# Substitutions in a minibinder against a DIP1984 family protein

An arginine on a helix of the target, a DIP1984 family protein from Floricoccus, meets the starting binder in different ways at once: glutamates pair with its charge while tyrosines rest against it. The surrounding site is helical and rich in charged side chains, and the design facing it is a 68-residue minibinder. All structures and binding effects described here are computed estimates, still to be tested by experiment.

Target sequence: MKLAELLMERKDIQIKLAEIKERMNSVVRIQEGDTPEIDPLVLIKQFEETNKRLVKVVETIEKANQETLMDKGKTLAQALVAREGLRRQHLFYTSVINQASEKVHRYSNSEIKDIVTVDLADLHKKKDQIAKKLREIDAKIQEKNWNIEVEEK

Starting binder sequence: MSEDEREITYYAAQELLTRNGIPLMYEEVDSLSPKILILLLRSVPSDARDRREARKIIEAIEKAERMQ

This is the structural model for those sequences.
């Protein structure tokens, strides 16, 4: 199977675990005289089996991320970390620009007005440069995810 | 919600999910349907502060869905 398909399986397993927890929460404590909609011991067993599968899937993904080579001798794991860094940088610029553009609705002394202390045009340029890098690295990651074969176990 | 507001909201969701035992990358969170993201945010937080933060994020997503 492809690494991308295993990533989708991980997501589906995480969703299933969340669903099991929601069902468990509805039956672990009930009104006296009611009966639970499903046996809580069945839900515990389903959780344990599903979590065991998640552990194996995560182990396989992490091994594949470390063993897969990208450009210039970097691993897929390193590329994922780099994308995360670029996303964090992009978010920082987005947040600063958003804060600088926010209308002032404070109940403060209005005799002292607010000023923007940063060059917004420069920040927009930096944000656009990072956005381009994000698209480029994401495309390379997605290409590898669809071309790398992994074993399920 | 604007693209910038969406990025801020979904990144906050990604951080909250990660510290609560669902380590997803931003790009994975960004690809989730709003319904699934809300399910995860409702089910995962283990303490009161994170539950309050999750509720704020859910409200922002639900508001954006109603306006579309």
């Amino acid at each position: 199977m492809k690494l991308a398909e295993l990533l989708m399986e991980r997501k589906d397993i995480q969703i299933k675990l969340a669903e099991i927890k929601e069902r468990m929460n509805s039956v672990v404590r009930i009104q006296e005289g009611d009966t639970p909609e499903i046996d809580p011991l069945v839900l515990i067993k389903q959780f344990e089996e599903t979590n065991k599968r998640l552990v194996k899937v995560v182990e396989t993904i992490e091994k594949a991320n470390q063993e897969t080579l990208m450009d210039k001798g970097k691993t897929l794991a390193q590329a994922l970390v780099a994308r995360e860094g670029l996303r964090r940088q992009h978010l920082f610029y987005t947040s600063v620009i958003n804060q600088a553009s926010e209308k002032v609705h404070r109940y403060s002394n209005s005799e002292i007005k607010d000023i923007v202390t940063v060059d917004l045009a420069d920040l927009h340029k930096k944000k656009d440069q990072i956005a381009k890098k994000l698209r480029e690295i994401d495309a390379k990651i997605q290409e590898k995810n669809w071309n790398i074969e992994v074993e399920e176990k | 919600m604007s693209e910038d507001e969406r990025e801020i909201t979904y990144y906050a969701a990604q951080e909250l999910l990660t510290r609560n035992g669902i380590p997803l990358m931003y790009e994975e969170v960004d690809s989730l349907s709003p319904k699934i993201l809300i399910l995860l945010l409702r089910s995962v937080p283990s303490d009161a502060r994170d539950r309050r933060e999750a509720r704020k994020i859910i409200e922002a997503i639900e508001k954006a869905e109603r306006m579309q």

That arginine is Arg87. Binder helix 1 lies along target Arg87, Leu91 and Thr94, helix 2 reaches target Arg10, Arg83 and Arg87, and helix 3 covers the target from Ile15 to Glu22. Each step makes one substitution in the best design so far, called the reference, and is judged against it.

## 1. S43V

S43V, in binder helix 3, comes out ahead in the prediction. The serine sits against target Ala18 and makes a backbone hydrogen bond to target Lys21. Valine keeps these contacts and also leans on Lys21, probably because its methyl groups suit the lysine's hydrocarbon stem. A new salt bridge between binder Arg42 and target Glu22 may contribute too. Val43 is carried forward.

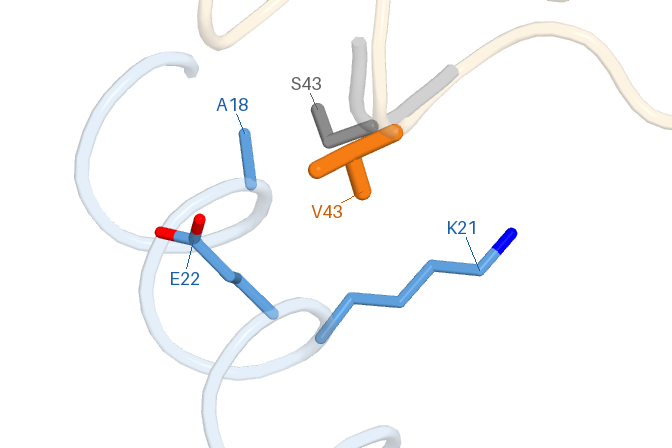
S43V beside target Ala18, Lys21 and Glu22, with the old side chain in gray, the new one in orange and target residues in blue. Each close-up shows one of several predicted models, with close polar atoms joined by dashes; a bond that most other predictions lack is treated as absent in the text.

## 2. V43G

With V43G, the design comes out behind in the prediction. Glycine only grazes target Ala18 and Lys21, which valine covers, and binder Leu39 and Arg42 both let go of target Glu22. Binder Leu40 gains contact with target Ile15, and binder Val44 a backbone hydrogen bond to Lys21, but these apparently do not compensate. Glycine may also loosen the helix.

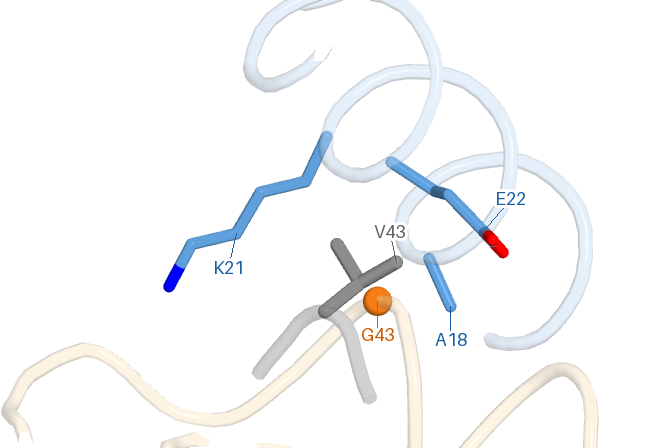
V43G with target Ala18, Lys21 and Glu22.

## 3. E27L

E27L, in helix 2, falls far behind in the prediction. In the reference, the glutamate lies against target Arg83 and forms salt bridges with it and with target Arg87. Leucine has similar bulk but no charge to offer them. The variant cannot be placed reliably on the target, so this explanation rests on the old contacts alone.

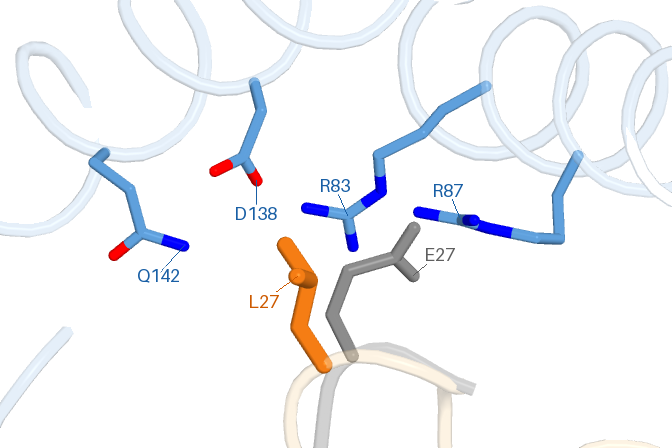
E27L laid onto the reference pose, near target Arg83, Arg87, Asp138 and Gln142.

## 4. E27W

The prediction puts E27W far behind the reference. Tryptophan can in principle stack on an arginine, yet no dependable binding arrangement emerges when it replaces the glutamate paired with target Arg83 and Arg87. Together with the leucine result, this suggests that the position needs negative charge more than nonpolar surface.

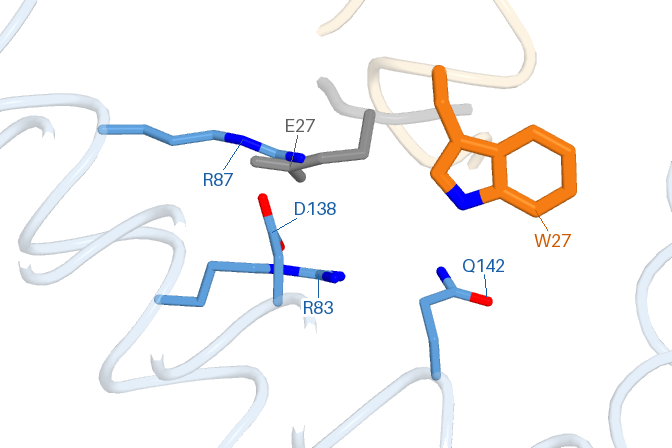
E27W among target Arg83, Arg87, Asp138 and Gln142.

## 5. L39H

In helix 3, L39H comes out behind in the prediction. Leucine rests across target Glu19 and Glu22, whereas histidine trades that packing for a hydrogen bond to Glu22. Binder Arg42 loses its salt bridge to the same glutamate, and binder Val43 no longer presses on target Lys21. Even beside acidic residues, covering their carbon stems seems more useful here than adding a polar partner.

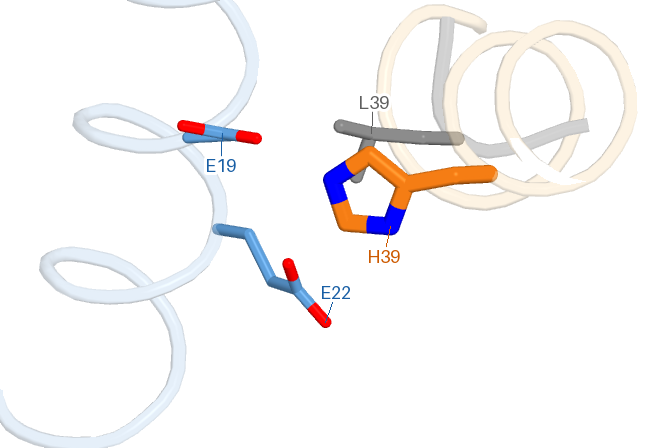
L39H next to target Glu19 and Glu22.

## 6. P23I

P23I, in the loop between helices 1 and 2, comes out far ahead in the prediction. Proline merely brushes target Gln14. Isoleucine settles against target Arg10 and Val58, with backbone hydrogen bonds to Arg10 and Gln14, and neighbouring binder Leu24 now meets target Lys11.

Proline restricts the backbone and lacks an amide hydrogen, so replacing it plausibly frees the loop to hydrogen-bond while the branched side chain adds nonpolar contact. This step cannot separate those effects. The reference now carries Ile23 and Val43.

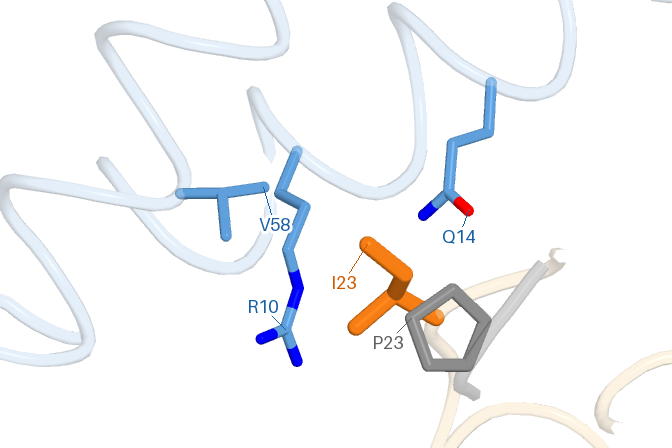
P23I with target Arg10, Gln14 and Val58.

## 7. V44N

V44N leaves the design far behind in the prediction. This helix 3 valine has no persistent contact with the target, and the variant's placement is uncertain, so the contacts do not explain the result. Asparagine, which is polar and a poor helix former, may disturb the binder's own fold.

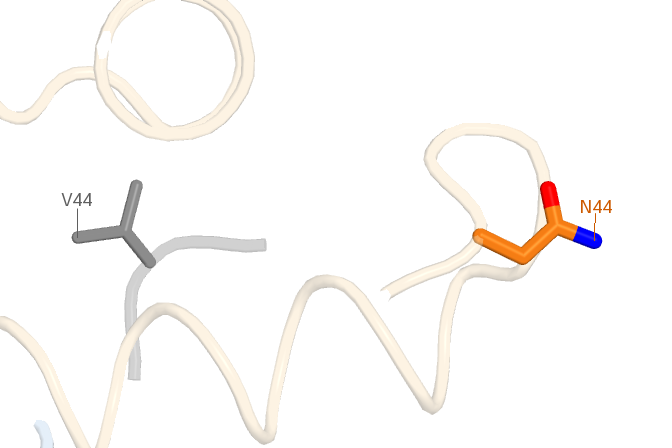
V44N laid onto the reference pose, with no target residue near enough to draw.

## 8. I22V

The loop substitution I22V comes out far behind in the prediction. Valine still touches target Gln14, as isoleucine does, but binder Ile23 loses its packing against target Arg10 and Val58. Binder Glu27 stops packing against target Arg83 and approaches the like-charged target Asp138, while binder Glu28 gains contact with target Lys11. Removing a single carbon appears to shift the loop and the helix after it.

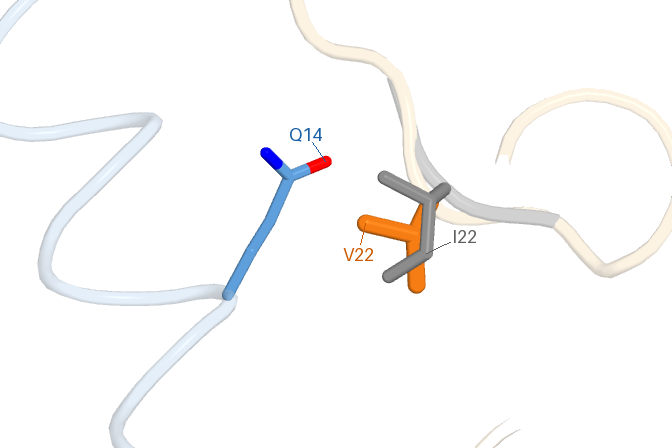
I22V beside target Gln14.

## 9. I8E

With I8E, in helix 1, the design lands far behind in the prediction. Isoleucine covers target Thr94 and Asn98, while glutamate contacts target Leu91 instead. The likely cost is an uncovered patch, together with a charge placed beside a nonpolar side chain. Binder Val43 regains its backbone hydrogen bond to target Lys21, absent from the current reference, without rescuing the variant.

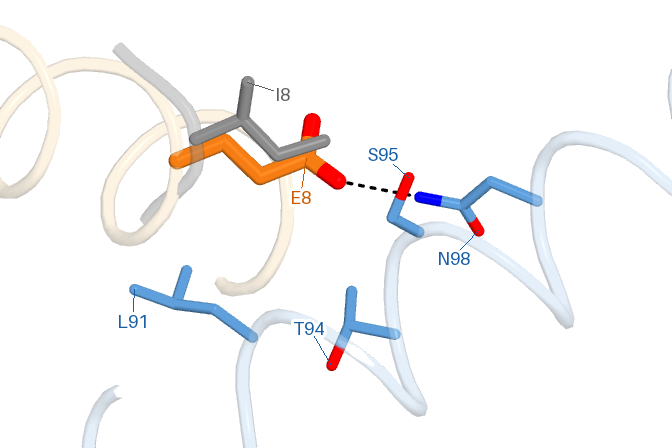
I8E with target Leu91, Thr94, Ser95 and Asn98.

## 10. M67A

M67A comes out about level with the reference in the prediction. At this position in helix 4, near the end of the binder, neither methionine nor alanine keeps contact with the target, which fits the lack of change. The substitution is not carried forward.

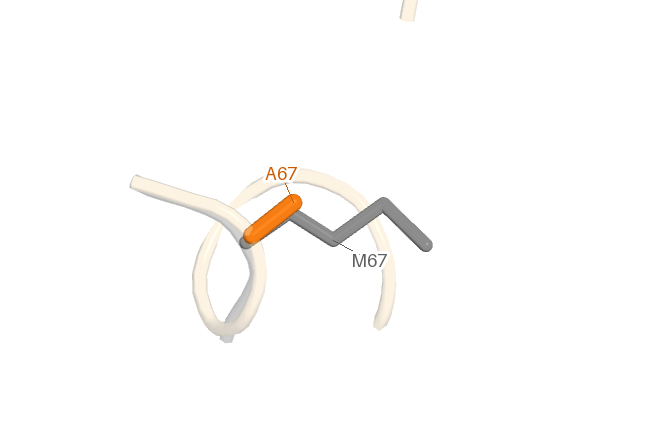
M67A, with no target residue close enough to be shown.

## 11. E7Y

The prediction places E7Y, in helix 1, far behind. Glutamate forms a salt bridge with target Arg87 and hydrogen bonds with target His90 and Thr94. Tyrosine keeps the packing against target His90 and Leu91, but exchanges that polar network for a hydrogen bond to the Arg87 backbone. Packing is also lost between binder Ile22 and target Gln14, and between binder Glu27 and target Arg83. A bulky neutral ring seems a poor stand-in for a carboxylate here.

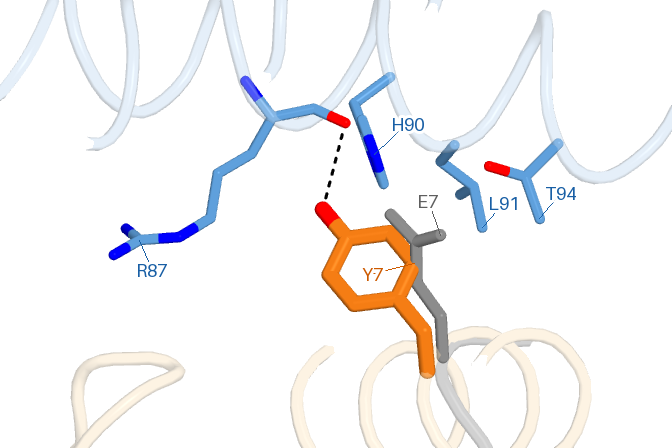
E7Y among target Arg87, His90, Leu91 and Thr94.

## 12. M25S

M25S, in the loop before helix 2, finishes roughly even in the prediction. Methionine only skims target Arg83 and Glu84, and serine likewise skims Arg83, so there is apparently little packing to lose. The backbone hydrogen bond from binder Val43 to target Lys21 returns without clear benefit. The reference keeps Met25.

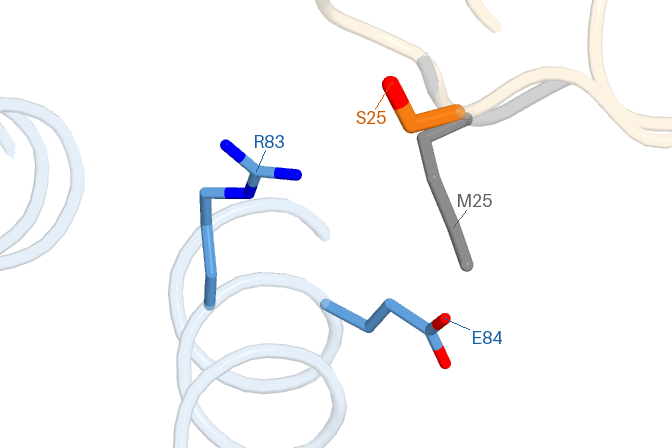
M25S near target Arg83 and Glu84.

## 13. E28A

In helix 2, E28A comes out far behind in the prediction. The glutamate forms a salt bridge with target Arg10, which the binder also engages through Ile23. Alanine cannot supply that pairing, and the variant has no trustworthy position on the target. The bridge may help hold Arg10 where the loop can use it.

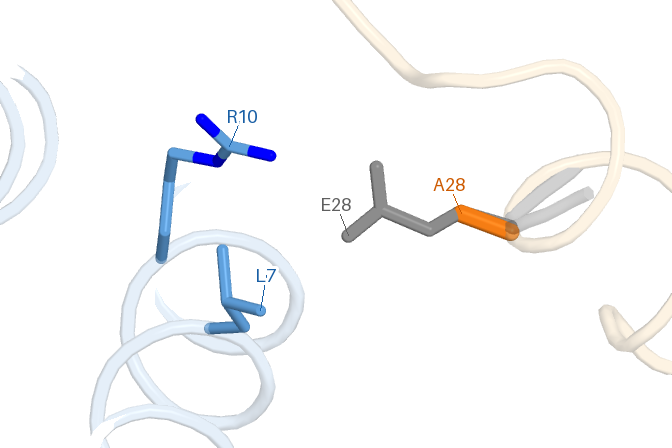
E28A laid onto the reference pose, beside target Leu7 and Arg10.

## 14. R42Q

R42Q, in helix 3, drops far behind in the prediction. Arginine pairs with target Glu22, whereas the shorter, neutral glutamine finds no lasting partner. Farther away, binder Ile23 loses its packing and hydrogen bond with target Arg10, binder Glu7 loses packing with target His90, and binder Glu27 nears the acidic target Asp138. Polarity alone does not appear to replace the salt bridge.

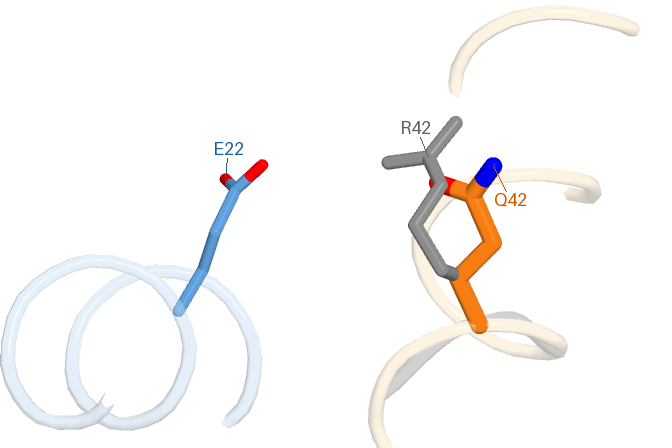
R42Q with target Glu22.

## 15. R42S

With R42S, the design comes out far behind in the prediction. Serine gives up the bridge to target Glu22 and makes no stable contact in its place, and binder Glu7 again loses packing with target His90. Binder Ile23 keeps its contacts this time, which makes the missing charge pair a likelier common cause than disruption of the loop.

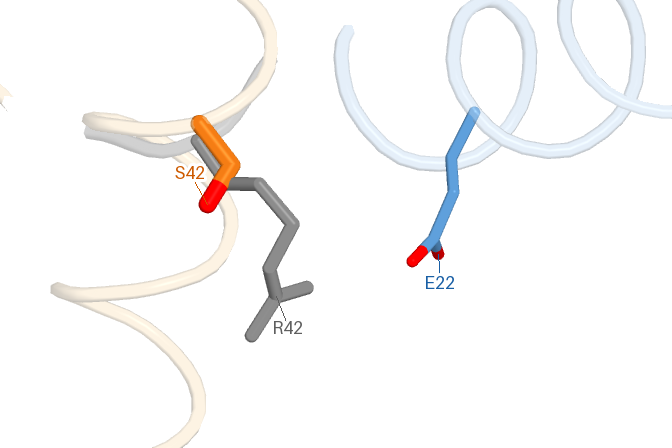
R42S with target Glu22.

## 16. L32Q

L32Q, in the loop between helices 2 and 3, ends up far behind in the prediction. Leucine lies against target Lys11, while glutamine makes only glancing contact with target Lys11 and Ile15. No other contacts change, so the loss is probably local: a polar amide covers the lysine's stem less well than leucine does.

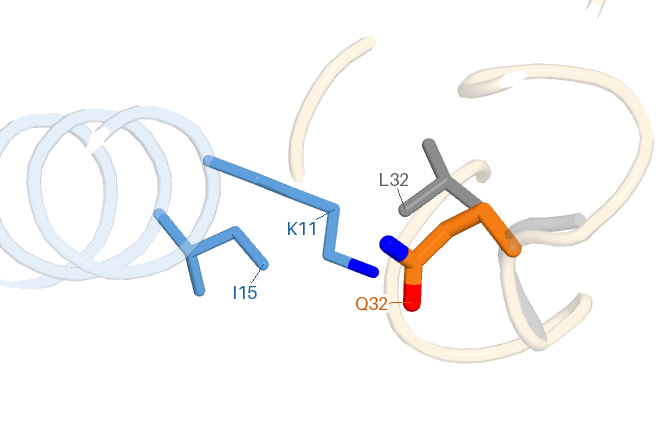
L32Q beside target Lys11 and Ile15.

## 17. M25K

The loop substitution M25K comes out far behind in the prediction. Where methionine hardly meets the target, lysine brings a positive charge close to target Arg83. Binder Ile23 loses hold of target Arg10 and Val58, and binder Glu27 approaches target Asp138. New packing between binder Glu28 and target Lys11, and a backbone hydrogen bond from binder Val43 to target Lys21, do not make up for this. Since serine is tolerated here, repulsion is a more plausible cause than the removal of methionine.

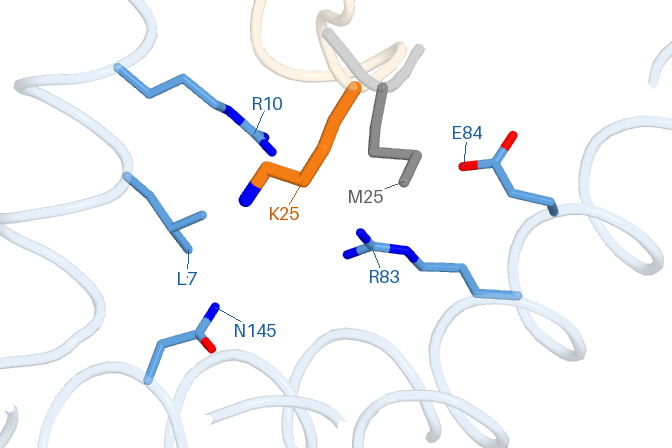
M25K with nearby target residues, including Arg10, Arg83 and Glu84.

## The resulting design

The best design overall carries S43V and P23I, and comes out far ahead of the starting binder in the prediction. Its interface is modelled with confidence.

Final binder sequence: MSEDEREITYYAAQELLTRNGIILMYEEVDSLSPKILILLLRVVPSDARDRREARKIIEAIEKAERMQ

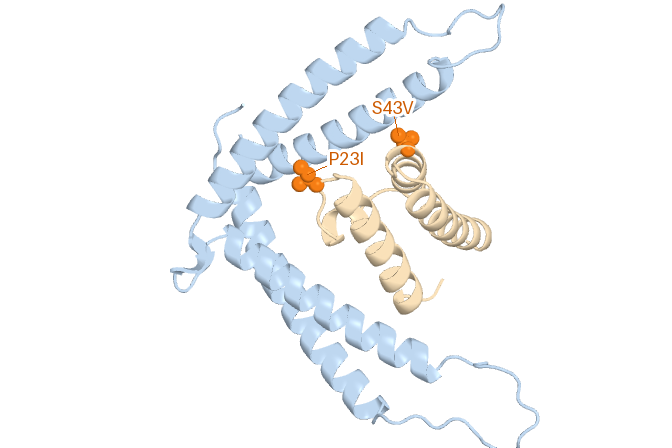
The whole final complex, with the target in pale blue, the binder in pale orange and the substituted side chains, Ile23 and Val43, as orange spheres.

## What this target asks of a binder

The predictions favor complementary charges at specific positions. Binder Glu7, Glu27 and Glu28 pair with target Arg87, Arg83 and Arg10 respectively, and binder Arg42 pairs with target Glu22. Every neutral replacement tried at these positions comes out far behind.

Between these pairs, the predictions favor branched nonpolar side chains, often against the stems of polar target residues. Binder Ile8 covers target Thr94 and Asn98, binder Leu32 covers target Lys11, and binder Leu39 and Val43 lie along the target from Ala18 to Glu22. The largest predicted gain comes in the loop, where binder Ile23 combines backbone hydrogen bonds with packing against target Arg10 and Val58, apparently supported by its neighbour Ile22.

On the binder, the predictions argue against proline at 23, a shorter side chain at 22, glycine at 43, positive charge at 25, and the polar replacements tried at 8, 32 and 39. Serine at 25 and alanine at 67 are tolerated, but a lack of target contact does not make a position free to change: the predictions also favor keeping Val44, perhaps because it supports the fold that presents the interface.